# Fitting an antibody to an acidic surface of SepF

An acidic protein surface poses a problem of compensation: a binder must replace the water it strips from carboxylates while also fitting the nonpolar groups between them. This site on the cell division protein SepF, from Eubacteriales, mixes glutamates and aspartates with leucines, prolines and a tryptophan.

Target sequence: MEDNLDWEEPLTLEDVADLPRYQAESFSDAPELIQWVRKEEPFVLSVEDMPSEISRRIVDFLCGAVFLAGGRIRRLTMDHFLITPPED

Starting antibody Fv: VH: EVQLVQSGAEVKKPGESLKISCKGSGYSFSRFKLGWVRQMPGKGLEWMGIIHPAVSYIMYSPSFQGQVTISADKSITTAYLQWSSLKASDTAMYYCARELNSNTIKAYDLWGQGTLVTVSS VL: DIVMTQTPLSSPVTLGQPASISCRSSQSLVDFDGDNFLSWLQQRPGQPPRLLIYEASNRFSGVPDRFSGSGAGTDFTLKISRVEAEDVGVYYCMQTLDRPYTFGGGTKVEIK

Structure prediction before any mutation:
């Protein structure tokens, strides 16, 4: 999803500095991430301190959850993603 | 100085359109959500919706969905509230407010001075 | 929608005496991290609202220490230890846990 959305101005990590940030540490964070998606509030996922193998798995999981919820996920940096709920 | 400055009072007739503004200055405007709050004469406060200018994320109260349009122009640090066709019941004071939003706080810490909209025949 | 109920509707107070305002929510305002997403606002006559208290009990910058907030879950209180003339106005609680954000009906504090 985020790889195909290249039509808007670049969004930087500083632009979203005043959103809640979830620092993931392992795949066991997946259930709590679902609850964050269910809140329907924008937030930033950080996978900065995760091995790339694990970070890819949790991002893929989150993409599925966000798709089901009707939301949007966008990459901001190598290690940061913006999650937004369905728009009104 | 950190402030939100709203456009001036409006006197309108039913059926007319209107776009009021809220200009942020003294802070990084696009980083913060900005909400709109209605106060009908002699009444309490009603949340209308919110925008994150950098993300262009917009959320409306169900009571106002389809009744107003919230937007922003980051290049001039300004948010807008817009009606396509005003009703007499839209007569109210309208405030914009900045939302602090982090893991542990979600509160409106900075308020504009208000824009009085009067809609009458 | 989370319904916010304030009492009393009006609180006439003798200058220098305490005032206490109650706010109840129709459901818990606690996030699973334990934070209460309740704010208290003051609206002086002819002025915009002003943040007093956030997260139930934290006094915002520049707010006098005579204002204090307490409570958790569904039951919250704003106290003014010694009411001053400048404290006249309407006080609102506001929840920001879930959309739509909602306000209490307001409590008018006035000097008798």
């Amino acid at each position: 999803m985020e790889d195909n959305l290249d039509w808007e101005e670049p969004l930087t990590l500083e632009d979203v500095a005043d959103l809640p940030r979830y620092q993931a540490e392992s795949f066991s964070d997946a259930p709590e991430l679902i609850q964050w998606v269910r809140k329907e509030e924008p937030f930033v996922l950080s996978v900065e301190d995760m091995p790339s193998e694990i970070s890819r798995r949790i991002v893929d999981f989150l993409c599925g959850a966000v798709f089901l919820a009707g939301g949007r996920i966008r990459r901001l940096t190598m290690d940061h993603f913006l999650i937004t709920p369905p728009e009104d | 100085e950190v402030q939100l400055v709203q456009s001036g009072a409006e006197v309108k007739k039913p059926g007319e359109s209107l776009k009021i503004s809220c200009k942020g200055s003294g802070y990084s405007f696009s980083r913060f959500k900005l909400g709109w709050v209605r106060q009908m004469p002699g009444k309490g406060l009603e949340w209308m919706g919110i925008i994150h200018p950098a993300v262009s994320y917009i959320m409306y109260s169900p009571s106002f969905q389809g009744q107003v349009t919230i937007s922003a122009d980051k290049s001039i640090t300004t948010a807008y509230l817009q009606w396509s066709s005003l009703k007499a019941s839209d007569t109210a004071m309208y405030y914009c407010a900045r939302e602090l939003n982090s893991n542990t706080i979600k509160a409106y810490d900075l308020w504009g001075q208000g824009t009085l909209v009067t809609v009458s025949s | 929608d989370i319904v916010m109920t304030q009492t009393p509707l009006s609180s006439p107070v003798t200058l220098g005496q305490p005032a206490s305002i109650s706010c109840r929510s129709s459901q818990s305002l606690v996030d699973f991290d334990g934070d209460n997403f309740l704010s208290w606002l003051q609206q002086r006559p002819g002025q915009p609202p002003r943040l007093l208290i956030y997260e139930a009990s934290n006094r915002f910058s520049g707010v006098p220490d005579r204002f204090s907030g307490s409570g958790a879950g569904t039951d919250f209180t704003l106290k003014i230890s010694r009411v001053e003339a400048e404290d006249v106005g309407v006080y609102y609680c506001m929840q920001t846990l879930d959309r739509p954000y909602t306000f209490g009906g307001g409590t008018k504090v006035e000097i008798k």

All structures and outcomes here are computed predictions, not laboratory measurements. Antibody residues are marked VH or VL and numbered sequentially along each chain; unmarked residues belong to SepF. Each round mutates the parent, the best design so far, and is judged against it.

## Round 1: VH S102H + VL D31T + VL Y101L

VL D31 forms a salt bridge with K39, while VH S102 grazes L19 and P20, and VL Y101 grazes E41. Predicted affinity decreases, and the parent is kept. The variant cannot be placed reliably on SepF. Losing the salt bridge may contribute, but the three effects are inseparable.

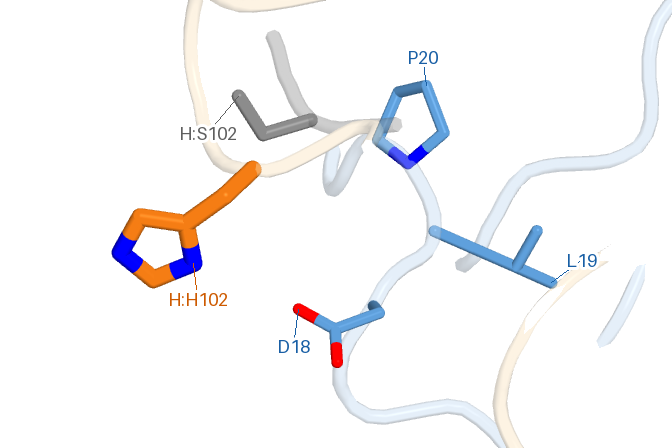
VH S102H on the parent's pose near D18, L19 and P20, with the old side chain gray, the new one orange and target residues blue. Each close-up shows one of several predicted models, with close polar atoms joined by dashes; only those that persist from model to model count as bonds in the text.

## Round 2: VH F32H + VH N101S + VH S102T

VH F32 rests against D18 and VH N101 against P20, with VH S102 at the margin. Predicted affinity is essentially unchanged, so the parent stays. In a shifted pose, VH S101 hydrogen-bonds to the D18 backbone and VH R31 pairs with D15, but VH K33 loses its salt bridge to E41. Gains and losses appear to cancel.

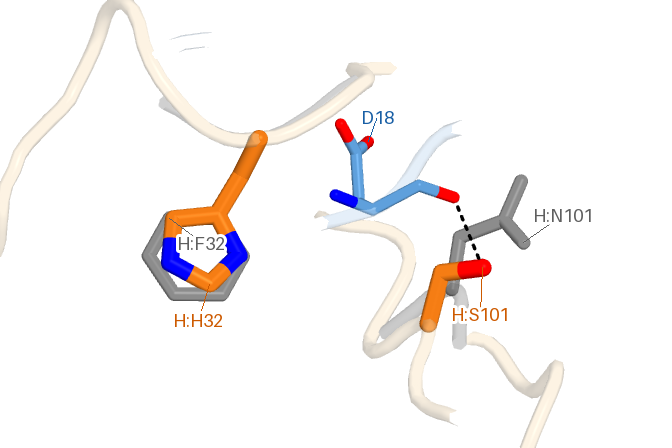
VH N101S + VH F32H beside D18, with the parent laid onto the new pose.

## Round 3: VH N103P

In CDR-H3, VH N103 contacts P20 and hydrogen-bonds to the R21 backbone. The modelled interface deteriorates, leaving no dependable pose. Proline lacks hydrogen-bond donors and restricts the backbone, and either property could unsettle this loop.

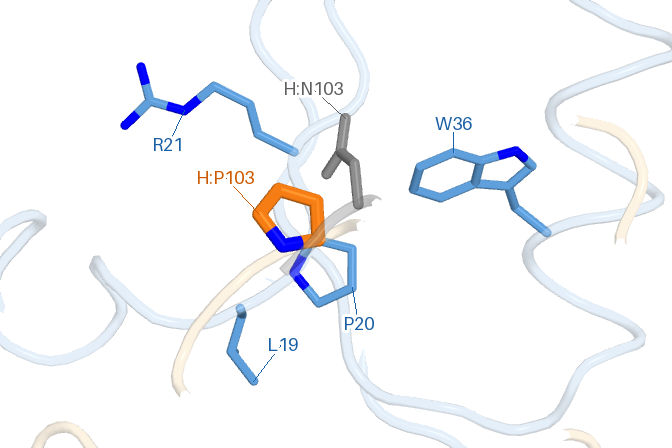
VH N103P on the parent's pose, near P20 and R21.

## Round 4: VH S30Y + VH K33I + VL F32Y

VH S30 brushes D15, VH K33 pairs with E41, and VL F32 lies against the helical residues E32, Q35, W36 and K39. The combination is expected to reduce affinity. With the pose uncertain, added bulk, lost charge and a new hydroxyl against the helix all remain possible causes.

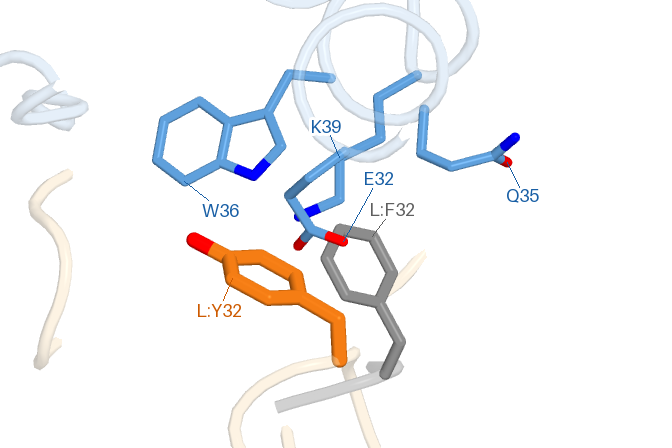
VL F32Y beside E32, Q35, W36 and K39.

## Round 5: VL F32P

This time only VL F32, the CDR-L1 ring against that helix, changes. Predicted affinity decreases, and no clear binding mode emerges. Proline probably cannot cover the same surface and may also distort the loop.

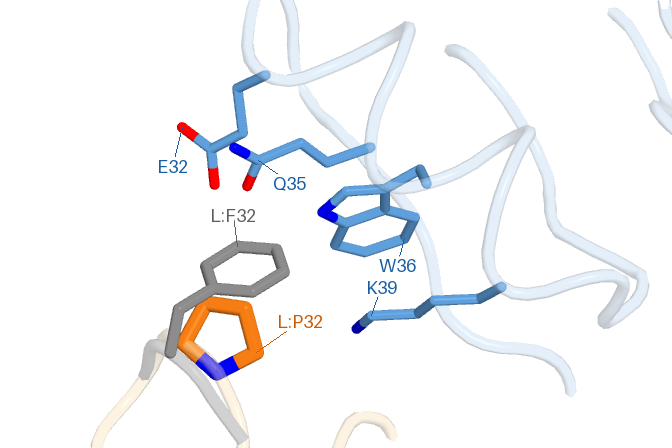
VL F32P on the parent's pose, facing Q35, W36 and K39.

## Round 6: VH R31K + VH F32Y + VH N101S

VH R31 touches E14 and D15, VH F32 touches D18, and VH N101 touches P20. The modelled interface deteriorates, and its new contacts cannot be assigned. Because VH N101S is tolerated in round 2, suspicion falls on the two CDR-H1 mutations, though neither is isolated.

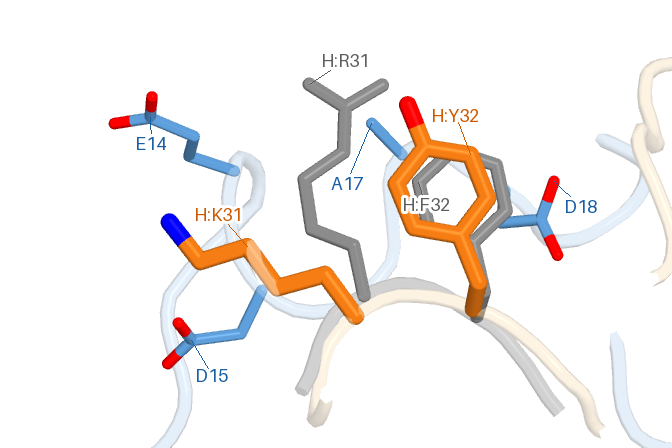
VH R31K + VH F32Y near E14, D15, A17 and D18.

## Round 7: VH R31I

Isoleucine replaces the arginine lying against E14 and D15. This mutation is expected to reduce affinity. No trustworthy pose results, but a branched hydrocarbon plausibly suits these carboxylates less than a long, positive side chain does.

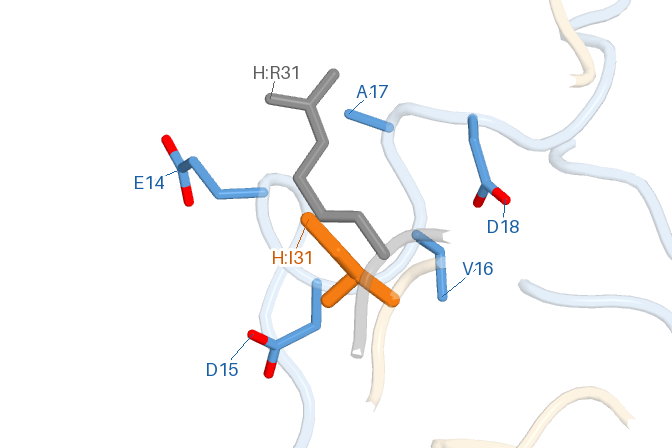
VH R31I beside the target stretch from E14 to D18.

## Round 8: VL F32I

The ring contacting E32, Q35, W36 and K39 becomes aliphatic. Predicted affinity decreases, with the binding geometry unresolved. Together with round 5, this suggests that the helix favors a broad aromatic face over hydrophobicity alone.

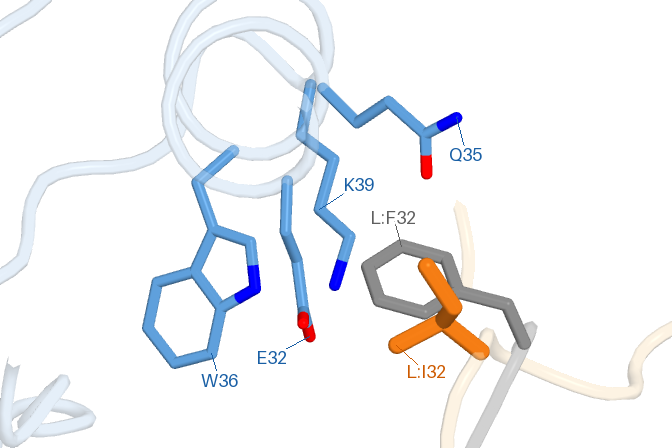
VL F32I on the parent's pose, near Q35, W36 and K39.

## Round 9: VH F32H + VH M59R + VH S102T

VH F32 contacts D18, whereas VH M59 only skims E40 and D88, and VH S102 skims L19 and P20. Predicted affinity holds steady, and the mutations are not retained. VH H32 hydrogen-bonds to D18, and VH R59 gains a salt bridge with E40, packing against P85 and D88, and a hydrogen bond to the P86 backbone. VL F32 loses contact with E32. The cost of desolvating polar groups may offset the new bonds.

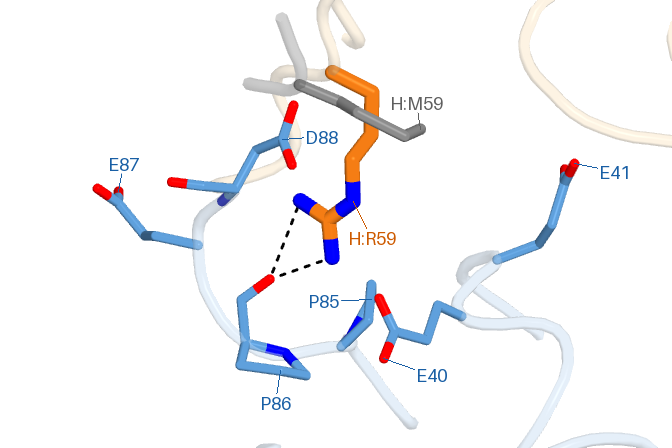
VH M59R among E40, P85, P86 and D88.

## Round 10: VH F32V

Valine replaces the CDR-H1 ring that rests on D18. The modelled interface is about as good as before, so the parent stands. VH V32 scarcely reaches D18, and the pose shifts much as in round 2: VH R31 pairs with D15 and VH H52 hydrogen-bonds to D18, while VH K33 loses its bridge to E41. Rearrangement seems to compensate for the missing ring.

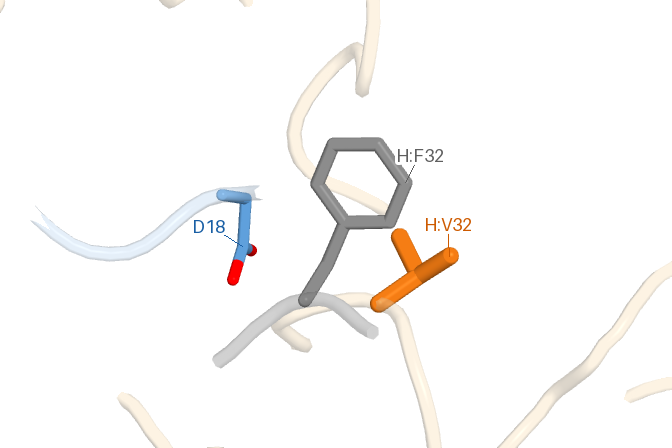
VH F32V next to D18.

## Round 11: VH N101T

VH N101 sits against P20 in the parent. With threonine, predicted affinity decreases sharply and no reliable pose is found. Since serine is tolerated here in round 2, albeit with other mutations, threonine's β-branch may crowd the site or strain CDR-H3.

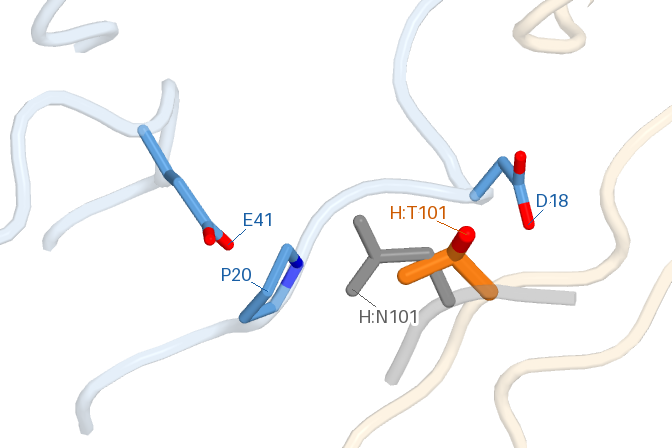
VH N101T near D18, P20 and E41.

## Round 12: VH V55I

VH V55, in CDR-H2, touches L82, and isoleucine extends it by one carbon. Predicted affinity increases greatly, and this variant becomes the parent. VH I55 keeps L82 and also reaches L11 and P42. It probably fills a hydrophobic patch more completely, with no polar group to desolvate.

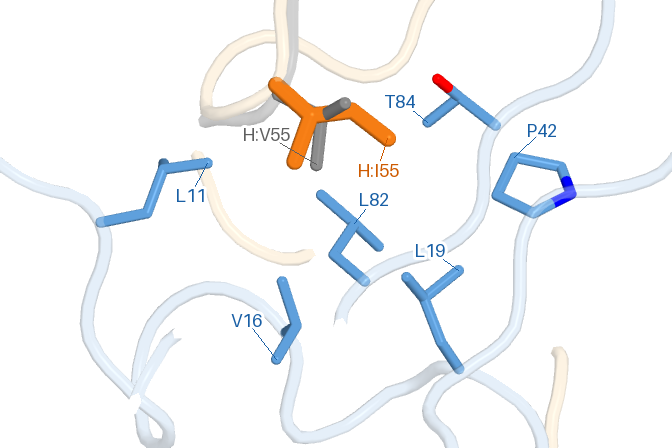
VH V55I among L11, L19, P42 and L82.

## Round 13: VH K106R

VH K106, in CDR-H3, forms a salt bridge with E41. Arginine here is expected to reduce affinity, so lysine stays. VH R106 makes only glancing contact with E41, although VH R31 gains a bridge to D18. The charge is conserved, so its placement is the likely problem.

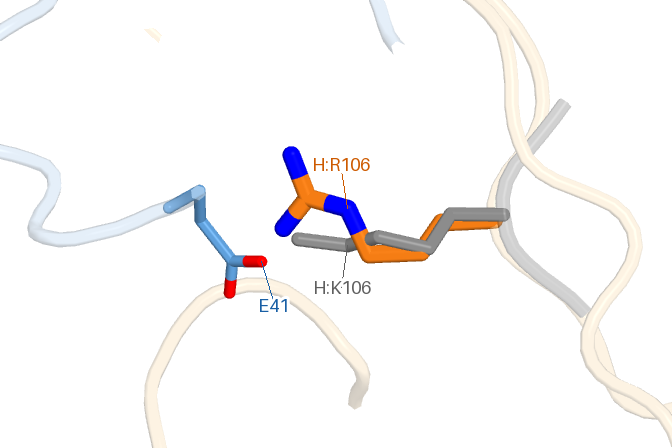
VH K106R beside E41.

## Round 14: VH Y57F

VH Y57, in CDR-H2, lies against P42 and P85, and the mutation removes its hydroxyl. The modelled interface improves, and the mutation joins VH V55I in the parent. VH F57 touches the same prolines, so the contacts do not explain the gain; easier burial of the ring is one possibility.

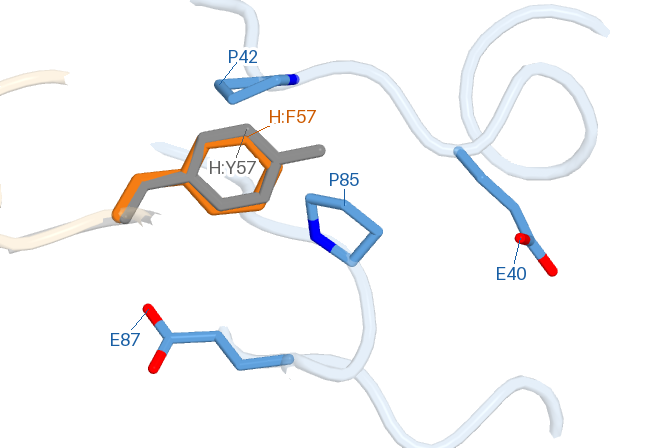
VH Y57F near E40, P42, P85 and E87.

## Round 15: VH R31D + VH N101D + VL D31S

In this parent, VH R31 pairs with E14 and touches D15, VH N101 contacts P20, and VL D31 pairs with K39. Predicted affinity decreases steeply, with no credible pose. Adding carboxylates opposite an acidic stretch probably causes repulsion, compounded by lost salt bridges, but no single mutation can be blamed.

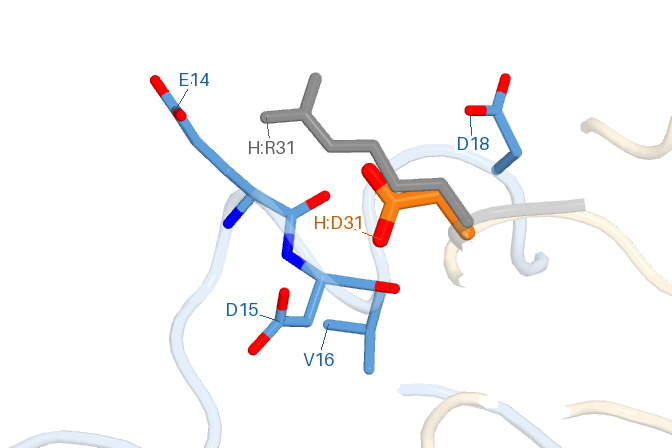
VH R31D on the parent's pose, near E14, D15 and D18.

## Round 16: VH K33Y

Tyrosine replaces the CDR-H1 lysine paired with E41. Predicted affinity stays level, and the parent is kept. VH Y33 settles against L19 and VL R99 against E41, while a few other contacts lapse, including that of VH N101 with P20. Nonpolar packing apparently substitutes for the salt bridge.

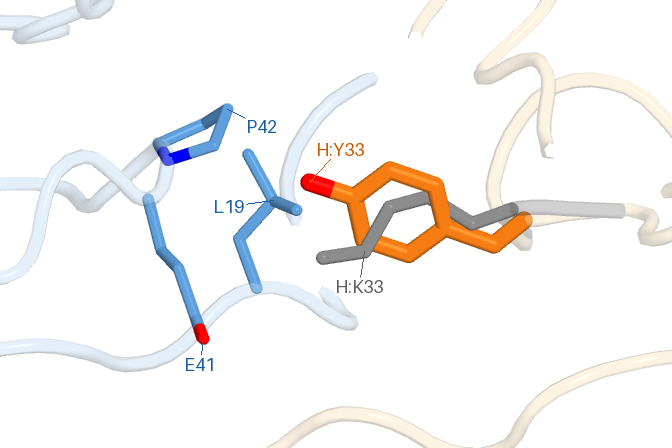
VH K33Y near L19, E41 and P42.

## Round 17: VH K33Y + VH F57Y + VH L100R

VH K33 pairs with E41, VH F57 covers P42 and P85, and VH L100, in CDR-H3, has no consistent partner on SepF. The combination is expected to enhance affinity and becomes the parent.

VH Y33 contacts L19, the restored VH Y57 adds E87, and VH R100 forms a salt bridge with D18. Backbone hydrogen bonds also appear from VH N101 to D18 and from VL L97 to K39, while VL R99 loses bonds to E40 and E41. Since VH K33Y alone is neutral and VH F57Y reverses a gain, the arginine is a plausible contributor. It is never tested alone, however, so the credit belongs to the set.

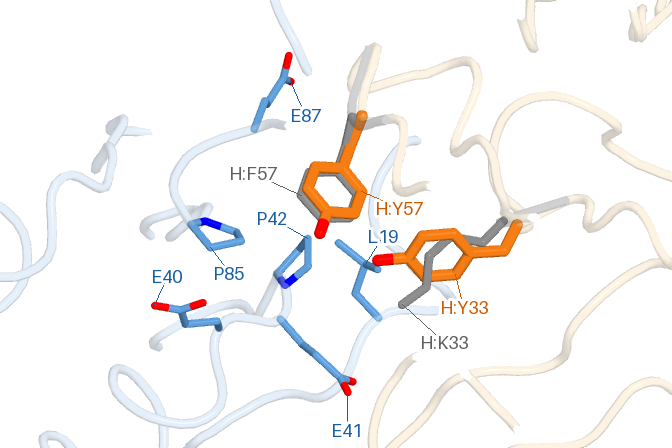
VH F57Y + VH K33Y near L19, E41, P42, P85 and E87.

## Round 18: VH K106Y

VH K106 pairs with E41 but now also lies near the like-charged K39. The modelled interface deteriorates severely, and the parent is retained. VH Y106 finds no lasting contact, and the hydrogen bonds from VH N101 and VH N103 to the L19 and R21 backbones disappear. As round 13 also suggests, this lysine may anchor CDR-H3.

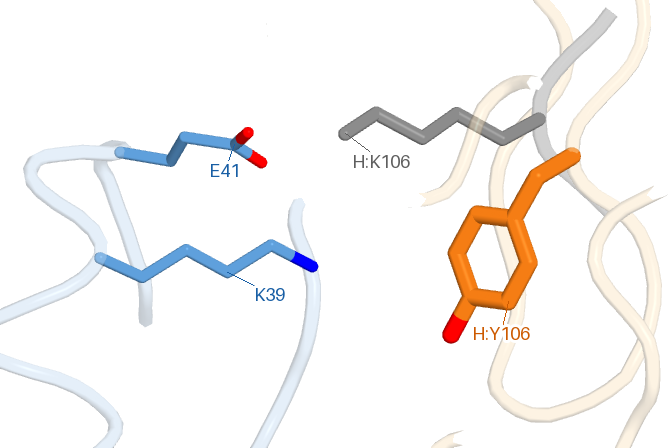
VH K106Y beside K39 and E41.

## What SepF asks of a binder

The best design comes from round 17. It differs from the start by VH K33Y + VH V55I + VH L100R, and its predicted affinity is much higher.

Final sequence: VH: EVQLVQSGAEVKKPGESLKISCKGSGYSFSRFYLGWVRQMPGKGLEWMGIIHPAISYIMYSPSFQGQVTISADKSITTAYLQWSSLKASDTAMYYCARERNSNTIKAYDLWGQGTLVTVSS VL: DIVMTQTPLSSPVTLGQPASISCRSSQSLVDFDGDNFLSWLQQRPGQPPRLLIYEASNRFSGVPDRFSGSGAGTDFTLKISRVEAEDVGVYYCMQTLDRPYTFGGGTKVEIK

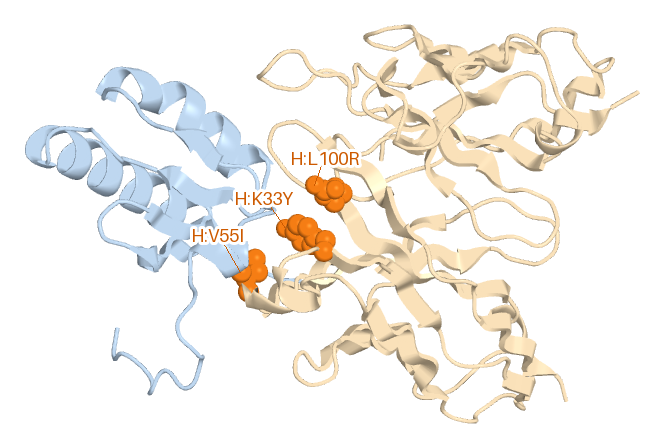
The final complex, with SepF pale blue, the antibody pale orange and side chains that differ from the start as orange spheres.

The predictions favor close nonpolar packing bordered by well-placed positive charges. Isoleucine at VH 55, against L11, P42 and L82, gives the clearest single gain. Aromatic rings suit VL 32, against Q35 and W36, and VH 57, against P42 and P85, where phenylalanine wins the direct comparison although the best design has tyrosine. VH 33 accepts lysine or tyrosine, and VH 32 tolerates a smaller residue.

For the acids, the models favor arginine at VH 31 near E14, lysine specifically at VH 106 for E41 and, less certainly, arginine at VH 100 for D18. Asparagines at VH 101 and VH 103 line the target backbone from D18 to R21. The predictions argue against threonine at VH 101, proline at VH 103, loss of the VL 32 ring and, probably, new carboxylates facing E14 to D18. Extra polar contacts alone do not guarantee higher predicted affinity.